The starting design was a 79-residue minibinder, with two helices joined by an acidic loop, modelled against a Crp/Fnr family transcriptional regulator from Listeriaceae. No experiments were involved: the structures and the effects on binding are all computational predictions.

Target: MMNFFEFHENILRDDFFEKYLDDKLSKKSKKIITKVYYTDKNKVAIIKSGLFICERQSIILKKGDYIYNQDTELVAIETGEIQEFNVTELVSLLEKEELLSNFYLVLVNQYYKRIHFLKSMVSFSSRDRVKFLLERINVYATNELDVYDIGIRQVARFCNCSLNTVKKAM

Starting binder: HSSESRRLFRFVLRLIQNADNSTEYLRRRRRRRRYDDDDDDDESRLFREILDIFERALRRIQSAIRLFLRRERERRRRR

Modelled complex:
């Protein structure tokens, strides 16, 4: 018999909400993103495939990650599919099924991983920040990517360094 | 059973959105000149400020969720 903590941990580890929402709400809207995705404060989305960055917030987003920021710009460095949900409808479904608090913890866990990534960035020199970003992107990338595939200006903003530093980190 | 959960959800989203907005404002306001590629002191300061914003938001979110879960357990025991 699973207590609340054990059930909660299983949801986080087994991608429960990705599969659950795909089953319950997946017929609403899917978008293929080749260049830029603009989010909406009235929507929550999940990345189904592809690889995205937000250089202004220093975020890498990949399959299984949620998008719940207000209006922002995500650049696709690999073409991907994004599934969108209306926030009101999502909250109503999760509340009815008594899963809303569990979903909060998934979002908080994703936020915690962002913080871990930023802690590494704080500790590096500008050149090492560029190398770190490339290493992390290439964990998820289908094909090996360099700074020109991502965009040297995007990398410079992401890493808060000069264009020369980005070029030299190659 | 639903109104407190909705308020918590909106509170969590608002904190994350405010943190993201603060980091975008911070990057926009800084307007750094990148004329050379060897000064990491000021560059690291930006990331420390962004990290501080996110860590403060995370602590507030975790505290709110812990409090909500404690109240839910207390509510169930009294029934």
């Amino acid at each position: 018999m699973m207590n609340f903590f054990e059930f909660h941990e299983n949801i986080l580890r087994d991608d429960f909400f990705e599969k659950y929402l795909d089953d319950k709400l997946s017929k609403k809207s899917k978008k293929i993103i080749t260049k830029v995705y603009y989010t909406d404060k009235n929507k929550v989305a999940i990345i189904k495939s592809g690889l995205f960055i937000c250089e202004r917030q220093s975020i890498i987003l990949k399959k299984g990650d949620y998008i719940y920021n207000q209006d922002t710009e995500l650049v696709a460095i690999e073409t991907g599919e994004i599934q969108e949900f209306n926030v009101t409808e999502l909250v109503s479904l999760l509340e009815k099924e008594e899963l809303l608090s569990n979903f909060y913890l998934v979002l908080v866990n994703q936020y915690y991983k962002r913080i871990h990534f930023l802690k590494s960035m704080v500790s590096f020199s500008s050149r090492d920040r560029v190398k770190f970003l490339l290493e992390r992107i290439n964990v998820y990338a289908t094909n090996e990517l360099d700074v020109y595939d991502i965009g040297i200006r995007q990398v410079a903003r992401f890493c808060n360094c000069s264009l020369n530093t980005v070029k030299k980190a190659m | 059973h639903s109104s407190e959960s909705r308020r918590l959800f909106r509170f969590v989203l608002r904190l994350i959105q405010n943190a993201d907005n603060s980091t975008e404002y911070l990057r926009r306001r800084r307007r750094r000149r990148r004329y050379d590629d060897d000064d990491d002191d000021d560059e690291s300061r930006l990331f420390r400020e962004i990290l501080d914003i996110f860590e403060r938001a995370l602590r507030r979110i975790q505290s709110a969720i812990r409090l909500f879960l404690r109240r839910e357990r207390e509510r169930r025991r009294r029934r």

The binder's first helix ran past target Y104 and Y68 toward a polar stretch at target residues 55 to 58. Its second helix laid a row of hydrophobic side chains, including F47, L51, F54, L58 and I65, along the target surface from V122 back to L105. The connecting loop sat near target S125 and S126.

Each trial made replacements in the binder and was compared with the template, meaning the best design up to that point.

## Trial 1: A19V + D20N

In the first helix, A19 only grazed target Y111. Its neighbour D20 rested against target Q57, hydrogen bonded to N69 and formed a salt bridge with R114.

With both replaced, the modelled interaction got much stronger, and this design became the template. The binder settled into a different position, with V19 against target I115 and N20 hydrogen bonding to target Q70 and, through a backbone contact, Q57. Valine may fill space that alanine left empty, while a neutral amide can both donate and accept hydrogen bonds. Neither replacement was tested alone, so the credit is shared.

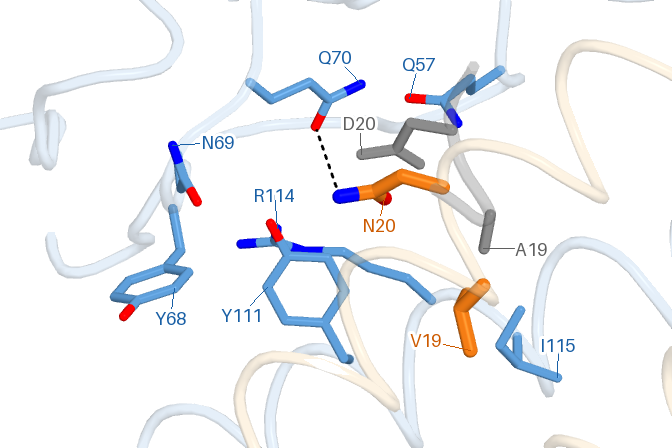
A19V and D20N near target Q57, Q70, Y111 and I115, with old side chains in gray, new ones in orange and target residues in blue. Dashes in these pictures mark polar contacts in a single prediction; only those that persist from model to model count as bonds in the text.

## Trial 2: R31F

Binder R31, late in the first helix, made only glancing contact with target N160.

The modelled interaction was essentially unchanged, and the template stayed. F31 brushed N160 just as lightly, suggesting that this position lies too far out for either a charge or a ring to matter much.

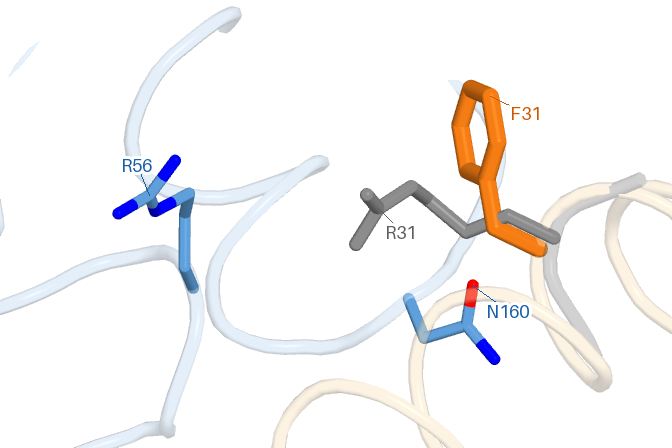
R31F with target R56 and N160.

## Trial 3: F9L + V12I + R27I

Early in the first helix, F9 lay against target L100, S101 and Y104, and V12 also met Y104. Farther along, R27 hydrogen bonded to target S58 and the backbone of R56, R157 and F158.

This combination weakened the modelled interaction and was dropped. The binder moved, L9 and I12 touched only target Y104, and I27 leaned on target R56 and Q57. An isoleucine side chain cannot hydrogen bond, so losing the network at position 27 is a plausible cause, though the other replacements may have contributed.

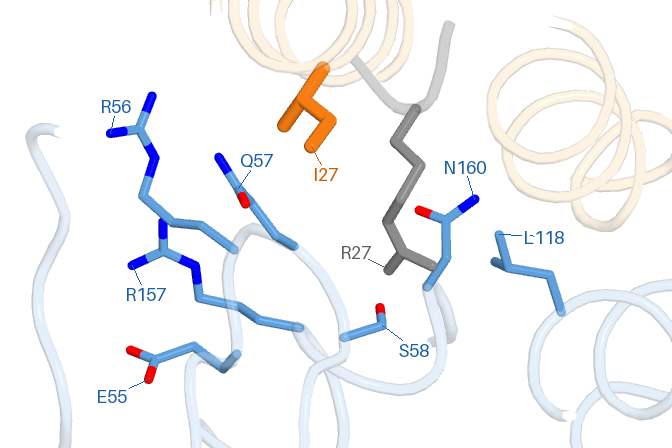
R27I among target E55, R56, Q57, S58 and R157.

## Trial 4: R27K + E43S

R27 still held its hydrogen bonds to target S58 and the nearby backbone. E43, at the start of the second helix, had no consistent target partner in this template.

The modelled interaction came out about level, so neither replacement was kept. K27 bonded to target S58 and the backbone of E55, R157 and F158, which suggests that lysine can do arginine's job here. S43 found hydrogen bonds to target R129 and N160, but the binder shifted and V19 left target I115, perhaps offsetting any gain.

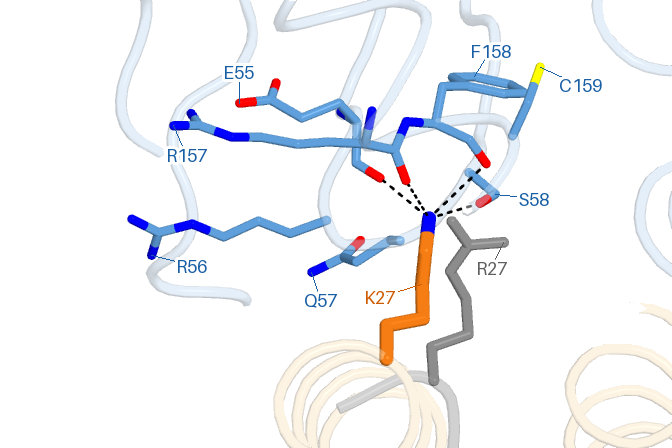
R27K with target E55, S58, R157 and F158.

## Trial 5: Q17L + N20T + L69S

In the first helix, Q17 skimmed target N69, while N20 hydrogen bonded with target Q57 and Q70. In the second, L69 rested on target S101 and N102.

The modelled interaction got much weaker, and the template was retained. L17 gained contact with target Y68 and N69, but T20 merely sat against Q57, and S69 nearly lost touch with S101 and N102. The shorter side chains probably gave up useful hydrogen bonding and packing, in proportions this trial cannot separate.

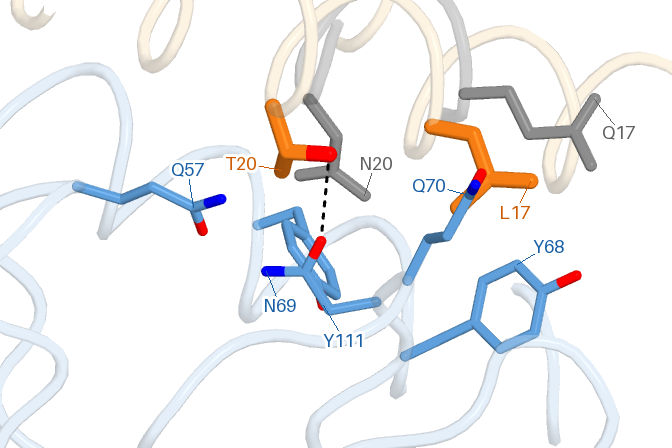
N20T and Q17L beside target Q57, Y68, N69 and Q70.

## Trial 6: F47Q

Binder F47, early in the second helix, lay against target V122.

This single replacement made the modelled interaction stronger and was carried forward. Q47 itself hardly reached V122, but binder S44 gained a hydrogen bond to that residue's backbone, I16 met target Y68 and F54 met target I115. Some contacts were lost too, including the bond from N20 to target Q70. Glutamine's own contacts do not explain the gain; removing a bulky ring may have let the helices seat better.

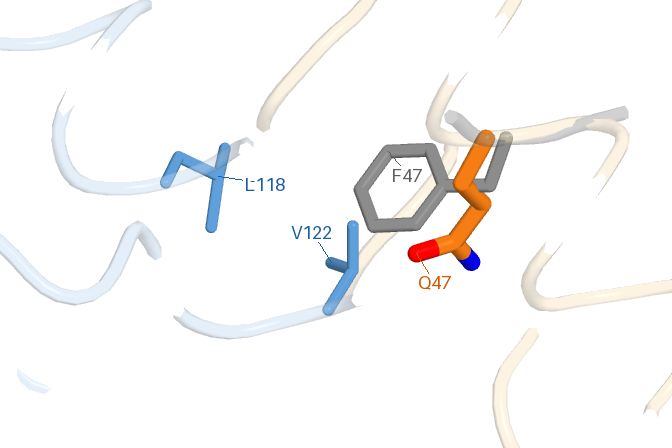
F47Q next to target L118 and V122.

## Trial 7: N21R + R27K + F68H

Binder N21 had no regular contact with the target. R27 lay along target R56 and hydrogen bonded to S58 and the F158 backbone, while F68, late in the second helix, touched target S101.

The modelled interaction grew stronger, and all three replacements entered the template. K27 bonded to target S58 and the backbone of E55, R157 and F158, and lay against R56 and N160. R21 found no partner and H68 only brushed target S101, while binder N20 gained hydrogen bonds to target Q57 and Y111. Lysine's ammonium group suits a cluster of backbone carbonyls, but R27K brought no net gain in trial 4, so it cannot be credited alone.

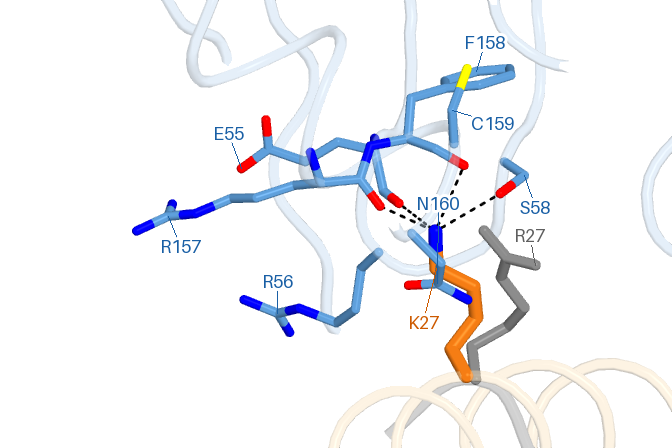
R27K surrounded by target E55, R56, S58, R157, F158 and N160.

## Trial 8: L8I + F54A

L8, in the first helix, made no lasting target contact. F54, midway along the second, leaned on target I115.

There was no appreciable change in the modelled interaction, and the template stood. I8 remained out of contact, and A54 scarcely reached I115. The ring may have been dispensable because binder V19, L51 and L58 also covered that target residue in the template.

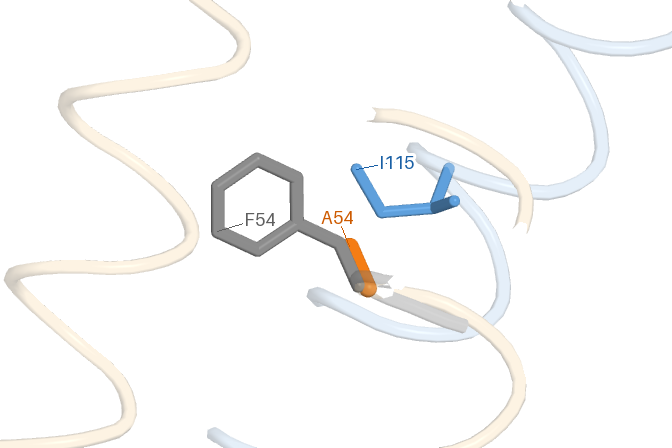
F54A opposite target I115.

## Trial 9: E43S + A57G

Neither E43 nor A57, both in the binder's second helix, engaged the target consistently.

The pair gave a weaker modelled interaction and was discarded. S43 and G57 made no stable contacts either, so direct contacts offer no explanation. Glycine tends to destabilize helices, which could matter here, and at a distance binder F9 and V12 lost some of their packing around target L100 to Y104.

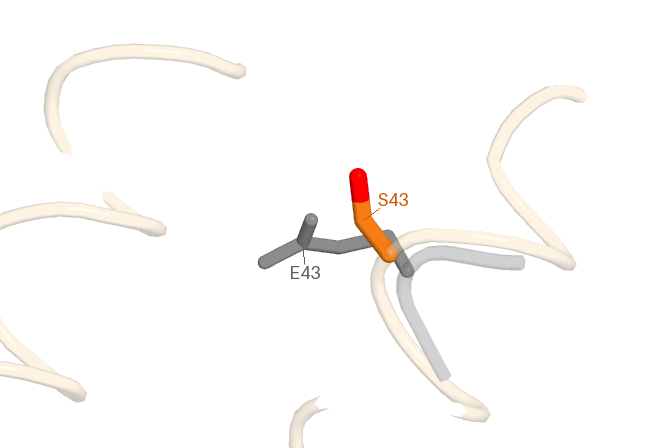
E43S, with no target residue close enough to be drawn.

## Trial 10: S5E + E43S

S5, near the binder's N-terminus, had no settled target partner, and neither did E43.

The modelled interaction got weaker, leaving the template in place. E5 gained a hydrogen bond to target S101, while S43 stayed unengaged. Binder I16 lost target L107, and N20 lost its bond to target Q57 and its contact with Q70. A new bond at the tip may have come at the expense of the middle of the helix, although E43S could share the blame.

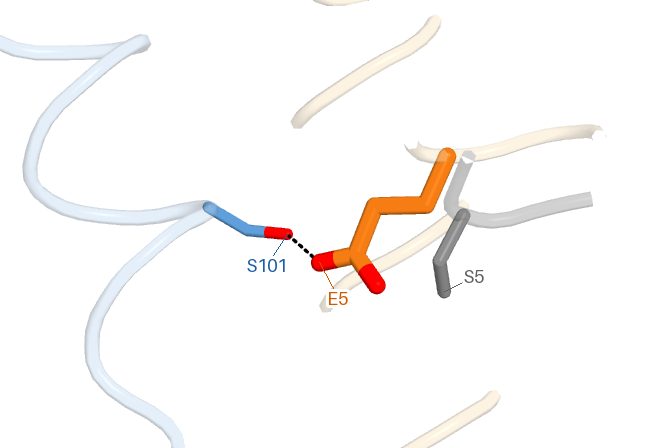
S5E beside target S101.

## Trial 11: R10Y + T23V + D38P

In the first helix, R10 had no persistent target contact, while T23 hydrogen bonded to target Q57 and touched L118. In the loop, D38 lay against target S125 and S126, hydrogen bonding to the latter's side chain and backbone.

These replacements left the modelled interaction weaker and were not kept. Y10 just grazed target T88, V23 touched Q57 and L118 without the hydrogen bond, and P38 came away from the target. Valine resembles threonine in shape but lacks its hydroxyl, and proline cannot mimic a carboxylate, so lost polar contacts are a likely cause.

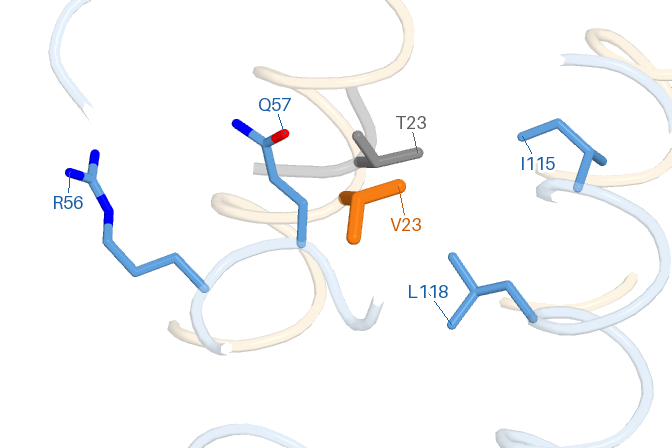
T23V near target R56, Q57, I115 and L118.

## Trial 12: I65H + L69H

Late in the second helix, I65 nestled against target S101, Y104 and L105. One turn later, L69 covered target S101 and N102.

With histidine at both positions, the modelled interaction was weaker, and the template was unchanged. H65 kept S101 and L105 but lost Y104, and H69 only skimmed target H8. Flat, polar rings probably fit this surface less well than branched hydrocarbon side chains.

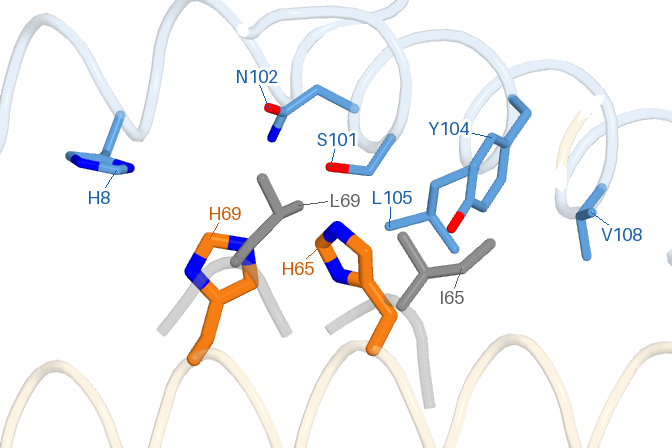
I65H and L69H with target H8, S101, N102, Y104 and L105.

## Trial 13: Q62V + I65N

In the second helix, Q62 lay across target L105 and V108 and hydrogen bonded to N109. I65 occupied its patch on target S101, Y104 and L105.

The modelled interaction became much weaker, and the design was set aside. V62 reached only L105, and N65 contacted only Y104, albeit with a hydrogen bond. As in trial 12, a polar residue at 65 accompanied a predicted loss, hinting that hydrophobic coverage matters there. Losing glutamine's reach at 62 may have added to the cost.

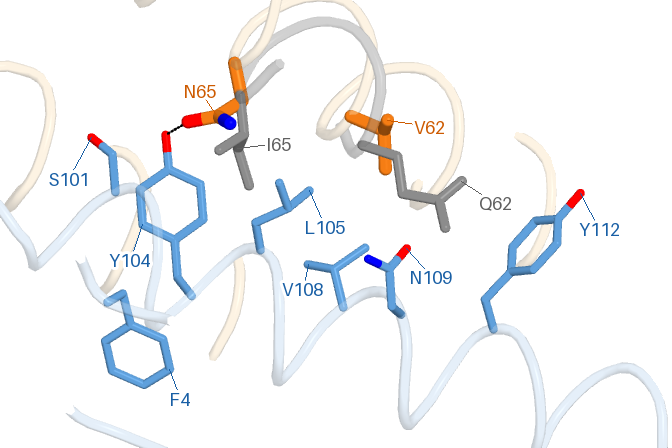
I65N and Q62V facing target S101, Y104, L105, V108 and N109.

## Trial 14: L8I + F9L

Binder L8 was not engaged with the target, whereas F9 spanned target L100, S101 and Y104.

The modelled interaction held roughly steady, and the template was kept. I8 made no contact, L9 retained only Y104, and binder V12 picked up target V108. A smaller hydrophobic residue seems adequate at position 9, which points toward the other replacements as the source of the loss in trial 3.

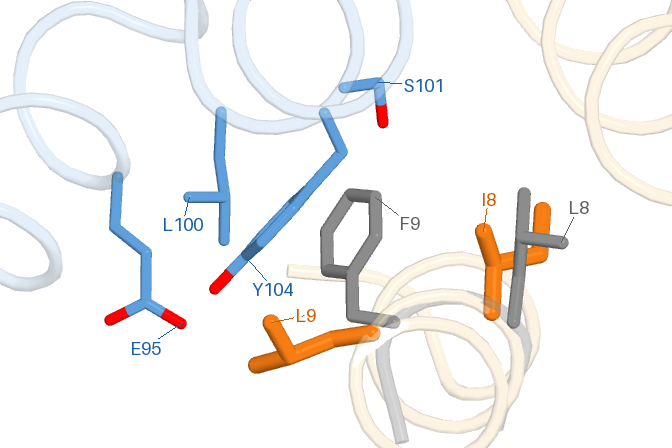
F9L and L8I near target E95, L100, S101 and Y104.

## Trial 15: L51N

Binder L51, in the second helix, sat among target I115, L118, K119 and V122.

This replacement alone made the modelled interaction much weaker and was rejected. The prediction no longer placed the binder reliably, so no contacts can be assigned to N51. Asparagine is close to leucine in size, but burying its amide among hydrocarbon side chains means shedding water with little in return. L51 therefore appears to be an anchor.

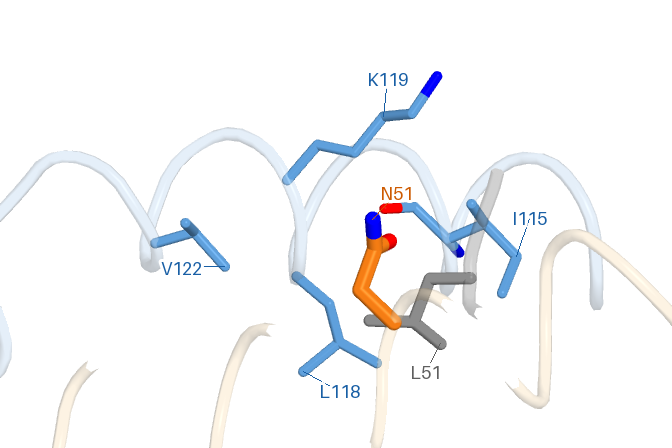
L51N amid target I115, L118, K119 and V122.

## What this target wants

The best design overall came from trial 7 and carried A19V + D20N + N21R + R27K + F47Q + F68H. Its modelled interaction was much stronger than the starting design's, and its interface was predicted with confidence.

Final binder: HSSESRRLFRFVLRLIQNVNRSTEYLKRRRRRRRYDDDDDDDESRLQREILDIFERALRRIQSAIRLHLRRERERRRRR

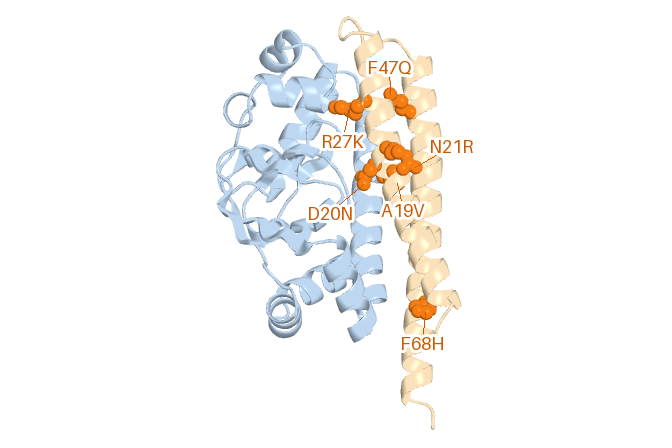
The whole final complex, with the target in pale blue, the binder in pale orange and the side chains that differ from the start as orange spheres.

The predictions favor a hydrophobic strip on the binder's second helix. The clearest case is leucine at 51, against target I115, L118 and V122. Grouped replacements also support keeping I65 and L69 over target residues 101 to 105, with Q62 reaching target N109. Size alone was not the point: glutamine was preferred to phenylalanine at 47, and alanine was tolerated at 54.

On the first helix, the predictions favor hydrophobic residues at 9 and 19, facing target Y104 and I115, followed by hydrogen bonding side chains. These were asparagine at 20 and threonine at 23 near target Q57, and lysine or arginine at 27 for target S58 and the surrounding backbone. Aspartate at 38 offered the loop a similar hold on target S126. The evidence for most of these preferences came from combined replacements.

Above all, the predictions argue against a polar residue such as asparagine at 51. More tentatively, they disfavor polar residues at 65 and 69, glycine within the second helix, and giving up the hydrogen bonding groups at 23, 27 and 38.